The surface this binder covers is a strand with neighbouring helices, on an acyl-CoA thioesterase-like N-terminal HotDog domain-containing protein from an unclassified Sphingopyxis.

Target sequence: MNKPFPTGDILAHSPFAAFLGVEMDESDGAHLYRLVERERLVGNVQLPALHGGAIAAFLELCCAAELARVAGLHTPPRPISINLQYIASAGPVPTFSKPQVRRIGRRVAVVHGEAWQLGPDKPICAAQCEFRI

Starting minibinder, 66 residues: DDDDDDEDDIKRPLFIIAAGLANAKPGSSVNLKMPPTKEQIEKMVAKLSKDQKKIYKKFKKKLMKQ

Backbone model:
């Protein structure tokens, strides 16, 4: 049985993505990113590690990965700016995103990502990322 | 390839984690200029509570062990 989607993308070669627990699934013809690891950051502290820090990192990583896939980049694009909007509280369950590349210009690309846990109509956080290309 | 790139592999996740810890309330927004400077990271970390600083330090320690 093949596992075609981990090879060749920047997530498979990112130690930080592996550390955080970020995966990409393309089984329905879409590219769905998932954050599955929650205990890596914090263990037993009261403030959950999955909260805004992990979600922000997740969105930056998946926006970068989606841009690299769409634009055929062989190295991770470097962010110029990340605008984050926190919409709802995150629970201790997997988080998902389907980033959208909004623009690919000469030097800069713009990618929009929304994170959700209960469906894409109920986002918990949104990011607009600008990357140098 | 050079030292700046290696430092970005550490500073970038640290900055993003700190910003998320400091700003993760519904209705909050934050704009992060990348790559972060030491000053930007220090400013963001200064906004963290004592408990949040403990989380940040544990993350930093684990990240640097990779």
């Amino acid at each position: 049985m093949n596992k075609p989607f981990p090879t060749g993308d920047i997530l498979a070669h990112s130690p930080f993505a592996a550390f955080l627990g970020v995966e990409m699934d393309e089984s329905d013809g879409a590219h769905l990113y998932r954050l599955v690891e929650r205990e890596r950051l914090v263990g037993n502290v009261q403030l959950p590690a999955l909260h805004g820090g992990a979600i922000a990192a997740f969105l930056e990583l998946c926006c970068a990965a989606e841009l690299a896939r769409v634009a055929g980049l062989h190295t991770p694009p470097r962010p110029i700016s990340i605008n984050l909007q926190y919409i709802a509280s995150a629970g201790p369950v997997p988080t998902f995103s389907k980033p959208q590349v909004r623009r690919i210009g000469r030097r800069v690309a713009v990618v929009h990502g929304e994170a959700w846990q209960l469906g894409p109509d109920k986002p918990i956080c949104a990011a607009q990322c600008e990357f140098r290309i | 390839d050079d030292d700046d790139d290696d430092e970005d592999d550490i500073k970038r996740p640290l900055f993003i984690i700190a910003a998320g810890l400091a700003n993760a309330k519904p209705g909050s927004s934050v704009n992060l200029k990348m790559p972060p400077t030491k000053e930007q990271i220090e400013k963001m970390v200064a906004k963290l509570s004592k408990d949040q600083k403990k989380i940040y330090k544990k993350f930093k320690k684990k990240l640097m062990k990779q």

All structures and binding changes here come from computational prediction, not laboratory measurement. Each mutant is made from, and compared with, the incumbent, the best design so far. Mutations are always in the binder, and the residues they touch are the target's.

Q: Loop residue Ala24 rests against target Gly52 and Tyr86, and strand residue Met34 against Pro79, Ile80 and Ile82. Can you predict the consequence of Ala24 to Gly and Met34 to Phe for target engagement?

A: Probably stronger engagement, and this mutant becomes the incumbent. Phe34 keeps the backbone hydrogen bond to target Ile80 and adds contact with Ser81, while Gly24 only grazes its partners. The ring may cover the strand better, though either mutation could be responsible.

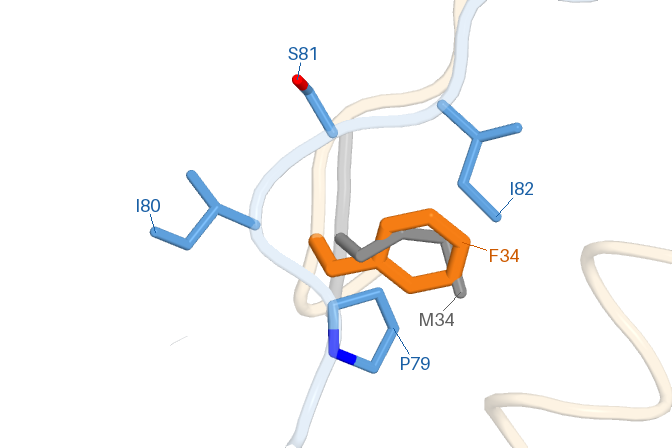
Met34 to Phe beside target Pro79 through Ile82, with the old side chain gray, the new orange and target residues blue. Here and below, any dashes link polar atoms that lie close in one sampled model; the description keeps to bonds found in a majority of the models.

Q: Helical residues Ile41 and Lys58 make no lasting target contact. How do Ile41 to Val and Lys58 to Glu look for binding?

A: Unremarkable, with predicted binding about unchanged, so the incumbent stays. Glu58 forms a salt bridge with target Arg40, perhaps too exposed to water to add much.

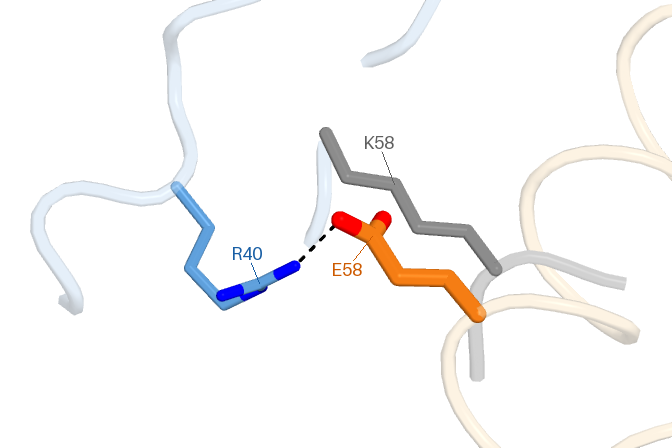
Lys58 to Glu beside target Arg40.

Q: Ile17, in the first helix, lies against target Gly53, and Gly24 grazes Gly52 and Tyr86. What are Ile17 to His and Gly24 to Val likely to do to binding?

A: Likely diminish it greatly. Val24 meets target Tyr86, but His17 has no steady contact and the binder shifts. A polar ring may suit the patch around Gly53 poorly, or valine may strain the loop.

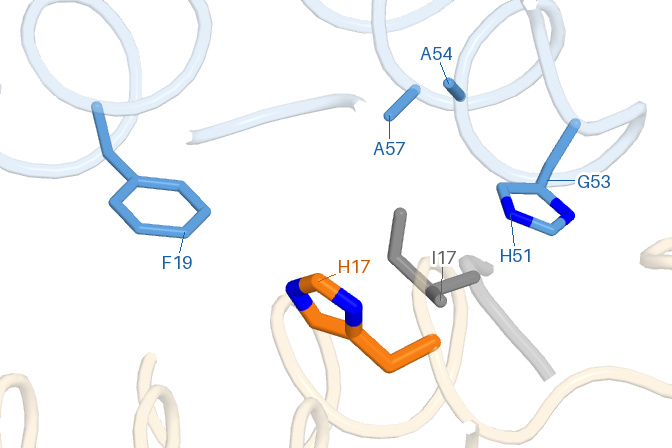
Ile17 to His near target His51, Gly53 and Ala57.

Q: In the first helix, Asp8 has no steady partner and Pro13 touches target Phe16. What verdict would you give Asp8 to Glu and Pro13 to Lys?

A: Favourable; predicted binding goes up, and both mutations enter the incumbent. Lys13 still touches Phe16 and Glu8 stays free, so contacts do not explain the gain. Both new residues favour helices more than the old, which may steady this segment.

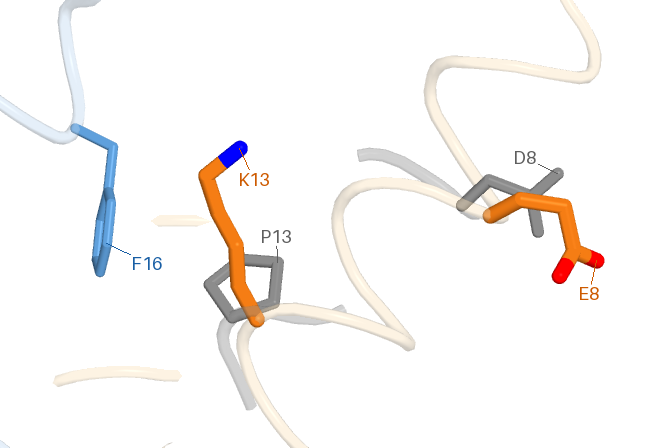
Pro13 to Lys and Asp8 to Glu, with target Phe16.

Q: Ile17 meets target Gly53, and strand residue Ser29 meets Gln85. What consequence do you predict from Ile17 to Val and Ser29 to Val?

A: Probably no real change in engagement, and neither is kept. Both valines touch only lightly, while binder Asn31 gains a hydrogen bond to target Asn83, possibly offsetting the looser fit.

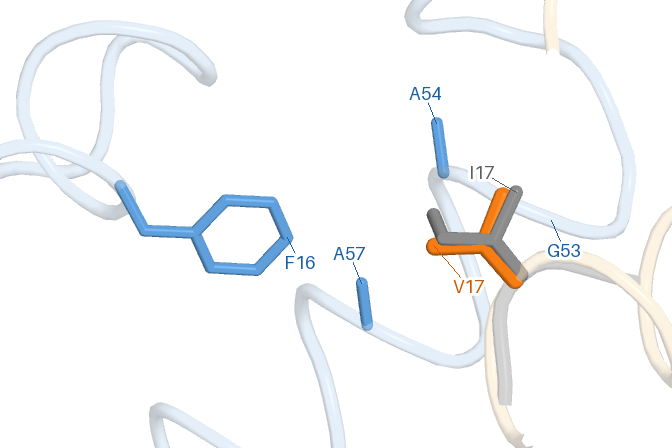
Ile17 to Val near target Phe16, Gly53 and Ala57.

Q: Helical Asp5 brushes target Arg78, and loop residue Pro26 sits against Ala88 and Ser89. How do Asp5 to Glu and Pro26 to Gly look for binding?

A: Unremarkable; modelled binding holds level and the incumbent remains. The longer Glu5 reaches Arg78 in a salt bridge, while Gly26 only skims the target. These effects may cancel, or both be small.

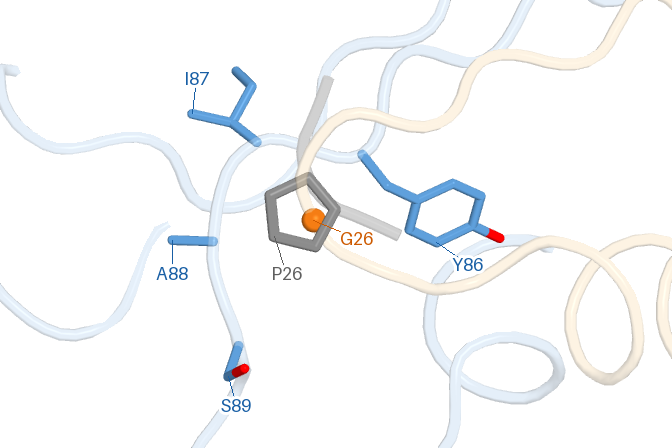
Pro26 to Gly beside target Tyr86 through Ser89.

Q: In the first helix, Gly20 lightly touches target Gly52, Gly53, Ala56 and Tyr86, while Leu21 leans on His51. What are Gly20 to His and Leu21 to Ser likely to do to binding?

A: Likely diminish it sharply. His20 presses on glycine's neighbours and hydrogen bonds to Tyr86, but Ser21 loses His51. Crowding where the helix passes close, lost leucine packing, or both could be the cause.

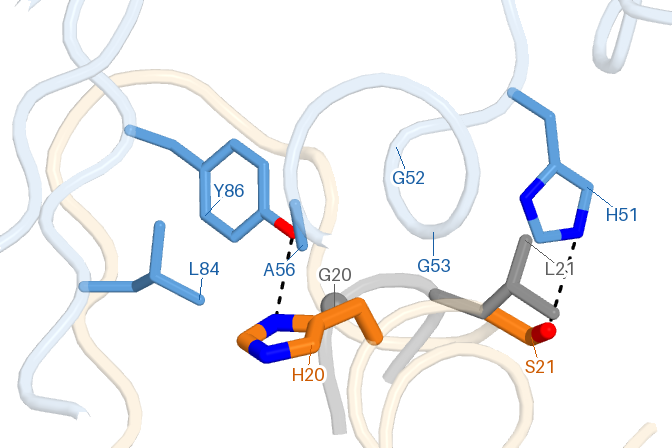
Gly20 to His and Leu21 to Ser near target His51, Gly52, Gly53 and Tyr86.

Q: Asp5 makes only glancing contact with target Arg78, as Gly20 does around Gly53. What verdict would you give Asp5 to Glu and Gly20 to Met?

A: Unfavourable; computed binding goes down. Met20 reaches as far as target Leu84, but binder Phe59 loses target Phe16. Since Glu5 appears in an earlier neutral mutant, methionine is the likelier cause, perhaps wedging the surfaces apart.

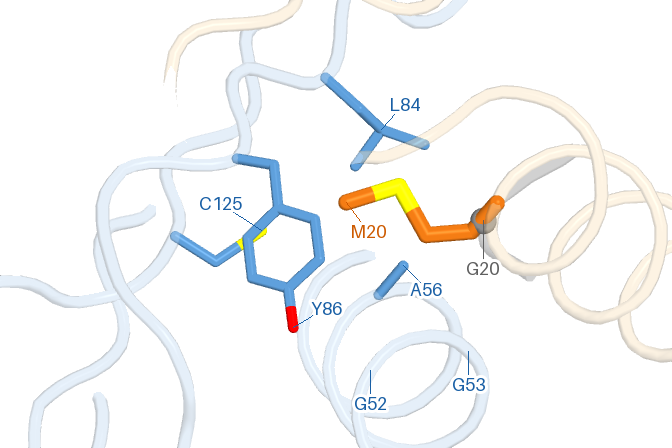
Gly20 to Met near target Gly53, Ala56, Leu84 and Tyr86.

Q: Strand residue Lys33 skims target Ile80 and Ser81, and Asp5 skims Arg78. Can you predict the consequence of Asp5 to Glu and Lys33 to Leu?

A: Probably no change in engagement, so the incumbent stands. Glu5 pairs with Arg78 to little apparent benefit, and Leu33 remains marginal, suggesting that its side chain has little to bury against.

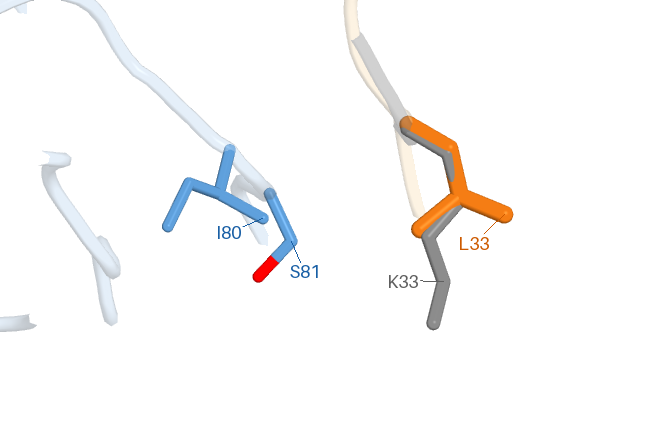
Lys33 to Leu beside target Ile80 and Ser81.

Q: Helical Ile16 nestles among target Ala56, Ala57, Glu60 and Ile82, with Ile17 on Gly53. How do Ile16 to Phe and Ile17 to Val look for binding?

A: Poor; predicted binding deteriorates. The new ring also reaches target Phe16, but the binder shifts and its Arg12 leaves target Pro79. Val17 is tolerated in an earlier mutant, so the ring's bulk is the likelier problem.

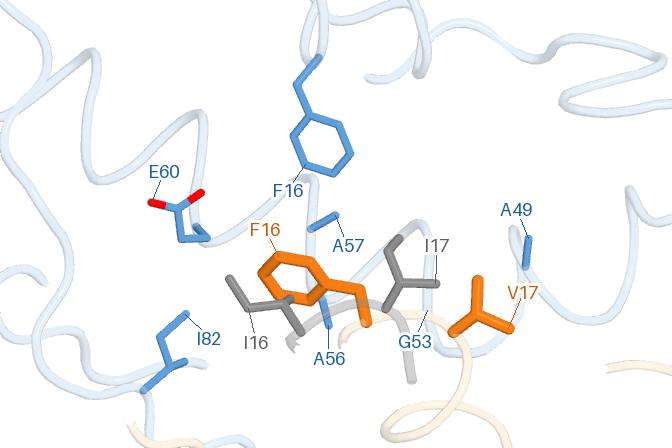
Ile16 to Phe and Ile17 to Val near target Phe16, Gly53, Glu60 and Ile82.

Q: Gly20 grazes the patch around target Gly53, and Phe34 covers Pro79 through Ile82. What are Gly20 to Ala and Phe34 to Met likely to do to binding?

A: Likely diminish it severely. Met34 gives up Ser81 and Ile82, while binder Ile16 and Ile17 lose target Ala57 and Gly53, respectively. Even a methyl group may lift the helix, but its effect cannot be separated from losing the ring.

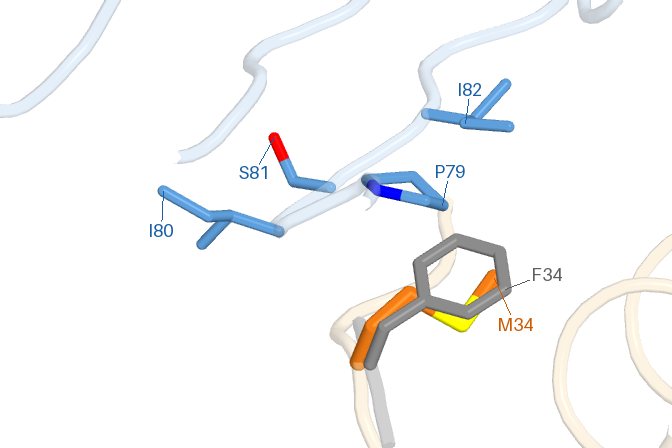
Phe34 to Met beside target Pro79 through Ile82.

Q: The backbone of Leu32 hydrogen bonds to target Ile82, and terminal Gln66 touches Pro15. What verdict would you give Leu32 to Val and Gln66 to Trp?

A: Unfavourable; expected binding goes down. Both contacts persist, although binder Ile17 loses target Gly53. The mutated sites offer no clear explanation.

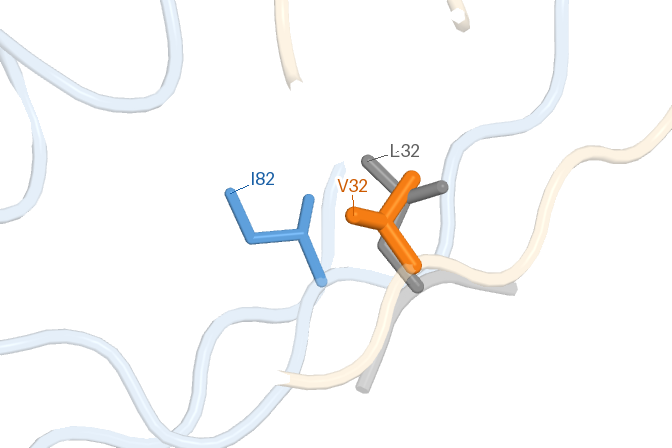
Leu32 to Val beside target Ile82.

Q: Ile16 contacts target Ala56, Ala57, Glu60 and Ile82, while strand residue Asn31 brushes Ile82 and Asn83. What consequence do you predict from Ile16 to Tyr and Asn31 to Leu?

A: Probably weaker engagement. Tyr16 hydrogen bonds to Glu60 and Leu31 settles against Asn83, yet the binder shifts, as it does with phenylalanine here. An aromatic ring seems too large for this site.

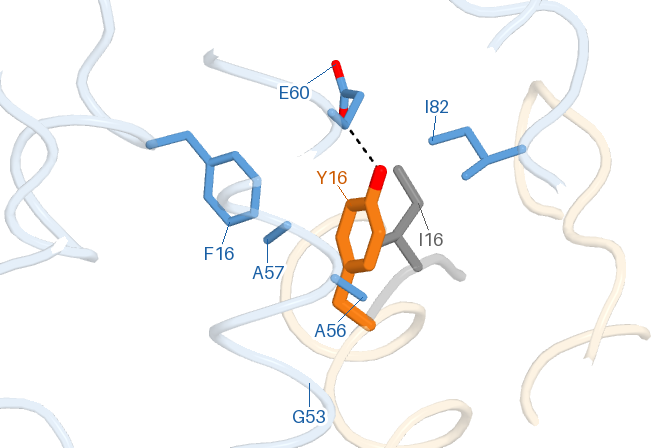
Ile16 to Tyr near target Phe16, Ala56, Ala57 and Glu60.

Q: Gly20 skims target Gly52, Gly53, Ala56 and Tyr86, while Val30 both lies against Leu84 and pairs with its backbone. How do Gly20 to Tyr and Val30 to Leu look for binding?

A: Very poor; modelled binding deteriorates steeply. Tyr20 extends to target Cys125, and Leu30 keeps only the backbone bond. Crowding at position 20 again seems plausible, though the lost valine packing may contribute.

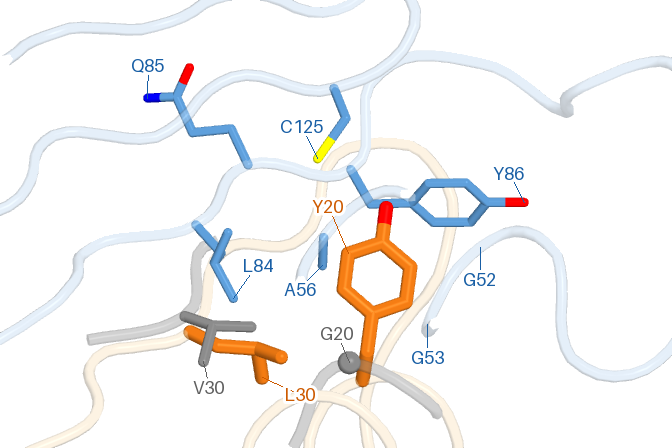
Gly20 to Tyr and Val30 to Leu near target Gly53, Leu84, Tyr86 and Cys125.

Q: Pro26 rests on target Ala88 and Ser89, and Ser29 on Gln85. What are Pro26 to Val and Ser29 to Gln likely to do to binding?

A: Likely nothing, and neither is carried forward. Val26 retains Ala88 and Gln29 retains Gln85, suggesting that these positions need no exact fit.

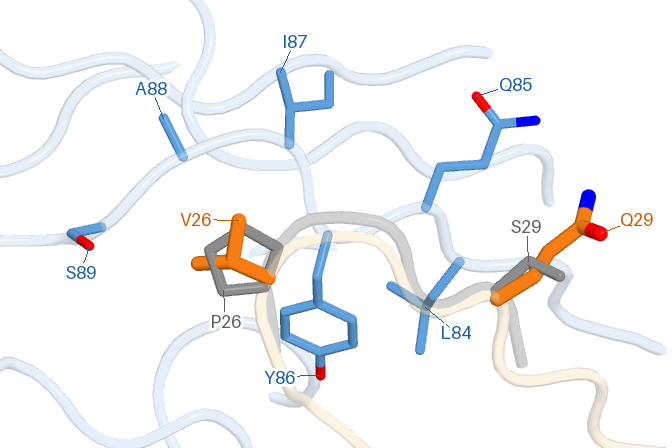
Pro26 to Val and Ser29 to Gln along target Leu84 through Ser89.

Q: Leu32 pairs with the backbone of target Ile82, and Leu63, in the third helix, touches Phe16. What verdict would you give Leu32 to Ala and Leu63 to Ile?

A: Neutral; predicted binding is flat and the incumbent stays. Both contacts survive. Position 32 apparently works through its backbone, so the earlier loss with Val32 may reflect valine's branching or the accompanying Trp66.

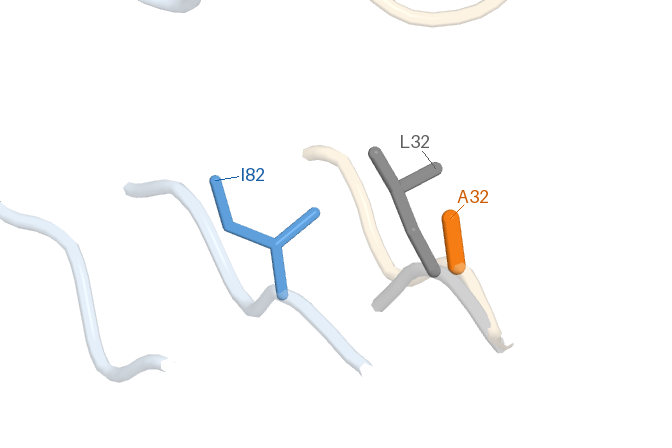
Leu32 to Ala beside target Ile82.

The best design carries Asp8 to Glu, Pro13 to Lys, Ala24 to Gly and Met34 to Phe. It is predicted to bind far better than the start, with a confidently modelled interface.

Its sequence: DDDDDDEEDIKRKLFIIAAGLANGKPGSSVNLKFPPTKEQIEKMVAKLSKDQKKIYKKFKKKLMKQ

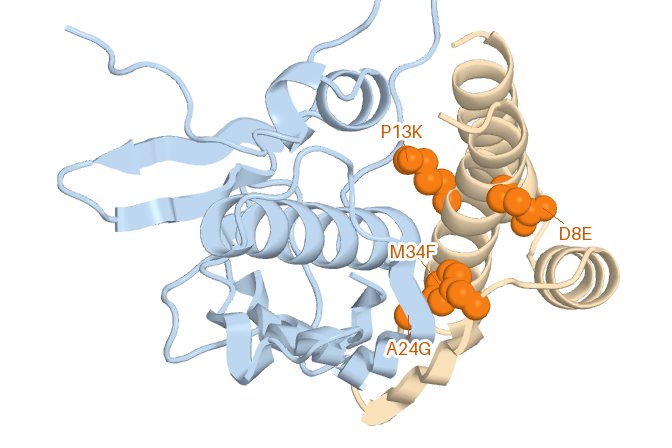
The final complex, with the target pale blue, the binder pale orange and side chains that differ from the start as orange spheres.

Against this target, the predictions favour a binder strand whose backbone pairs through Gly27, Ser28, Val30, Leu32 and Phe34 with target Tyr86, Leu84, Ile82 and Ile80. They prefer an aromatic ring at 34 together with glycine at 24, while positions 26, 29 and 33 accept other side chains.

In the first helix, they favour helix-forming residues at 8 and 13, medium aliphatic side chains at 16 and 17, glycine at 20, and Leu21 against target His51. From the third helix, hydrophobic Ile55, Phe59 and Leu63 cover target Phe16, Phe19, Leu20 and His51, though their importance is largely untested.

The predictions argue against aromatic rings at 16 and any side chain at 20: every such mutant fares worse, albeit always with a second mutation. Extra salt bridges to target Arg40 or Arg78 bring no evident gain, so preserving the close fit of helix and strand appears to matter more than adding contacts.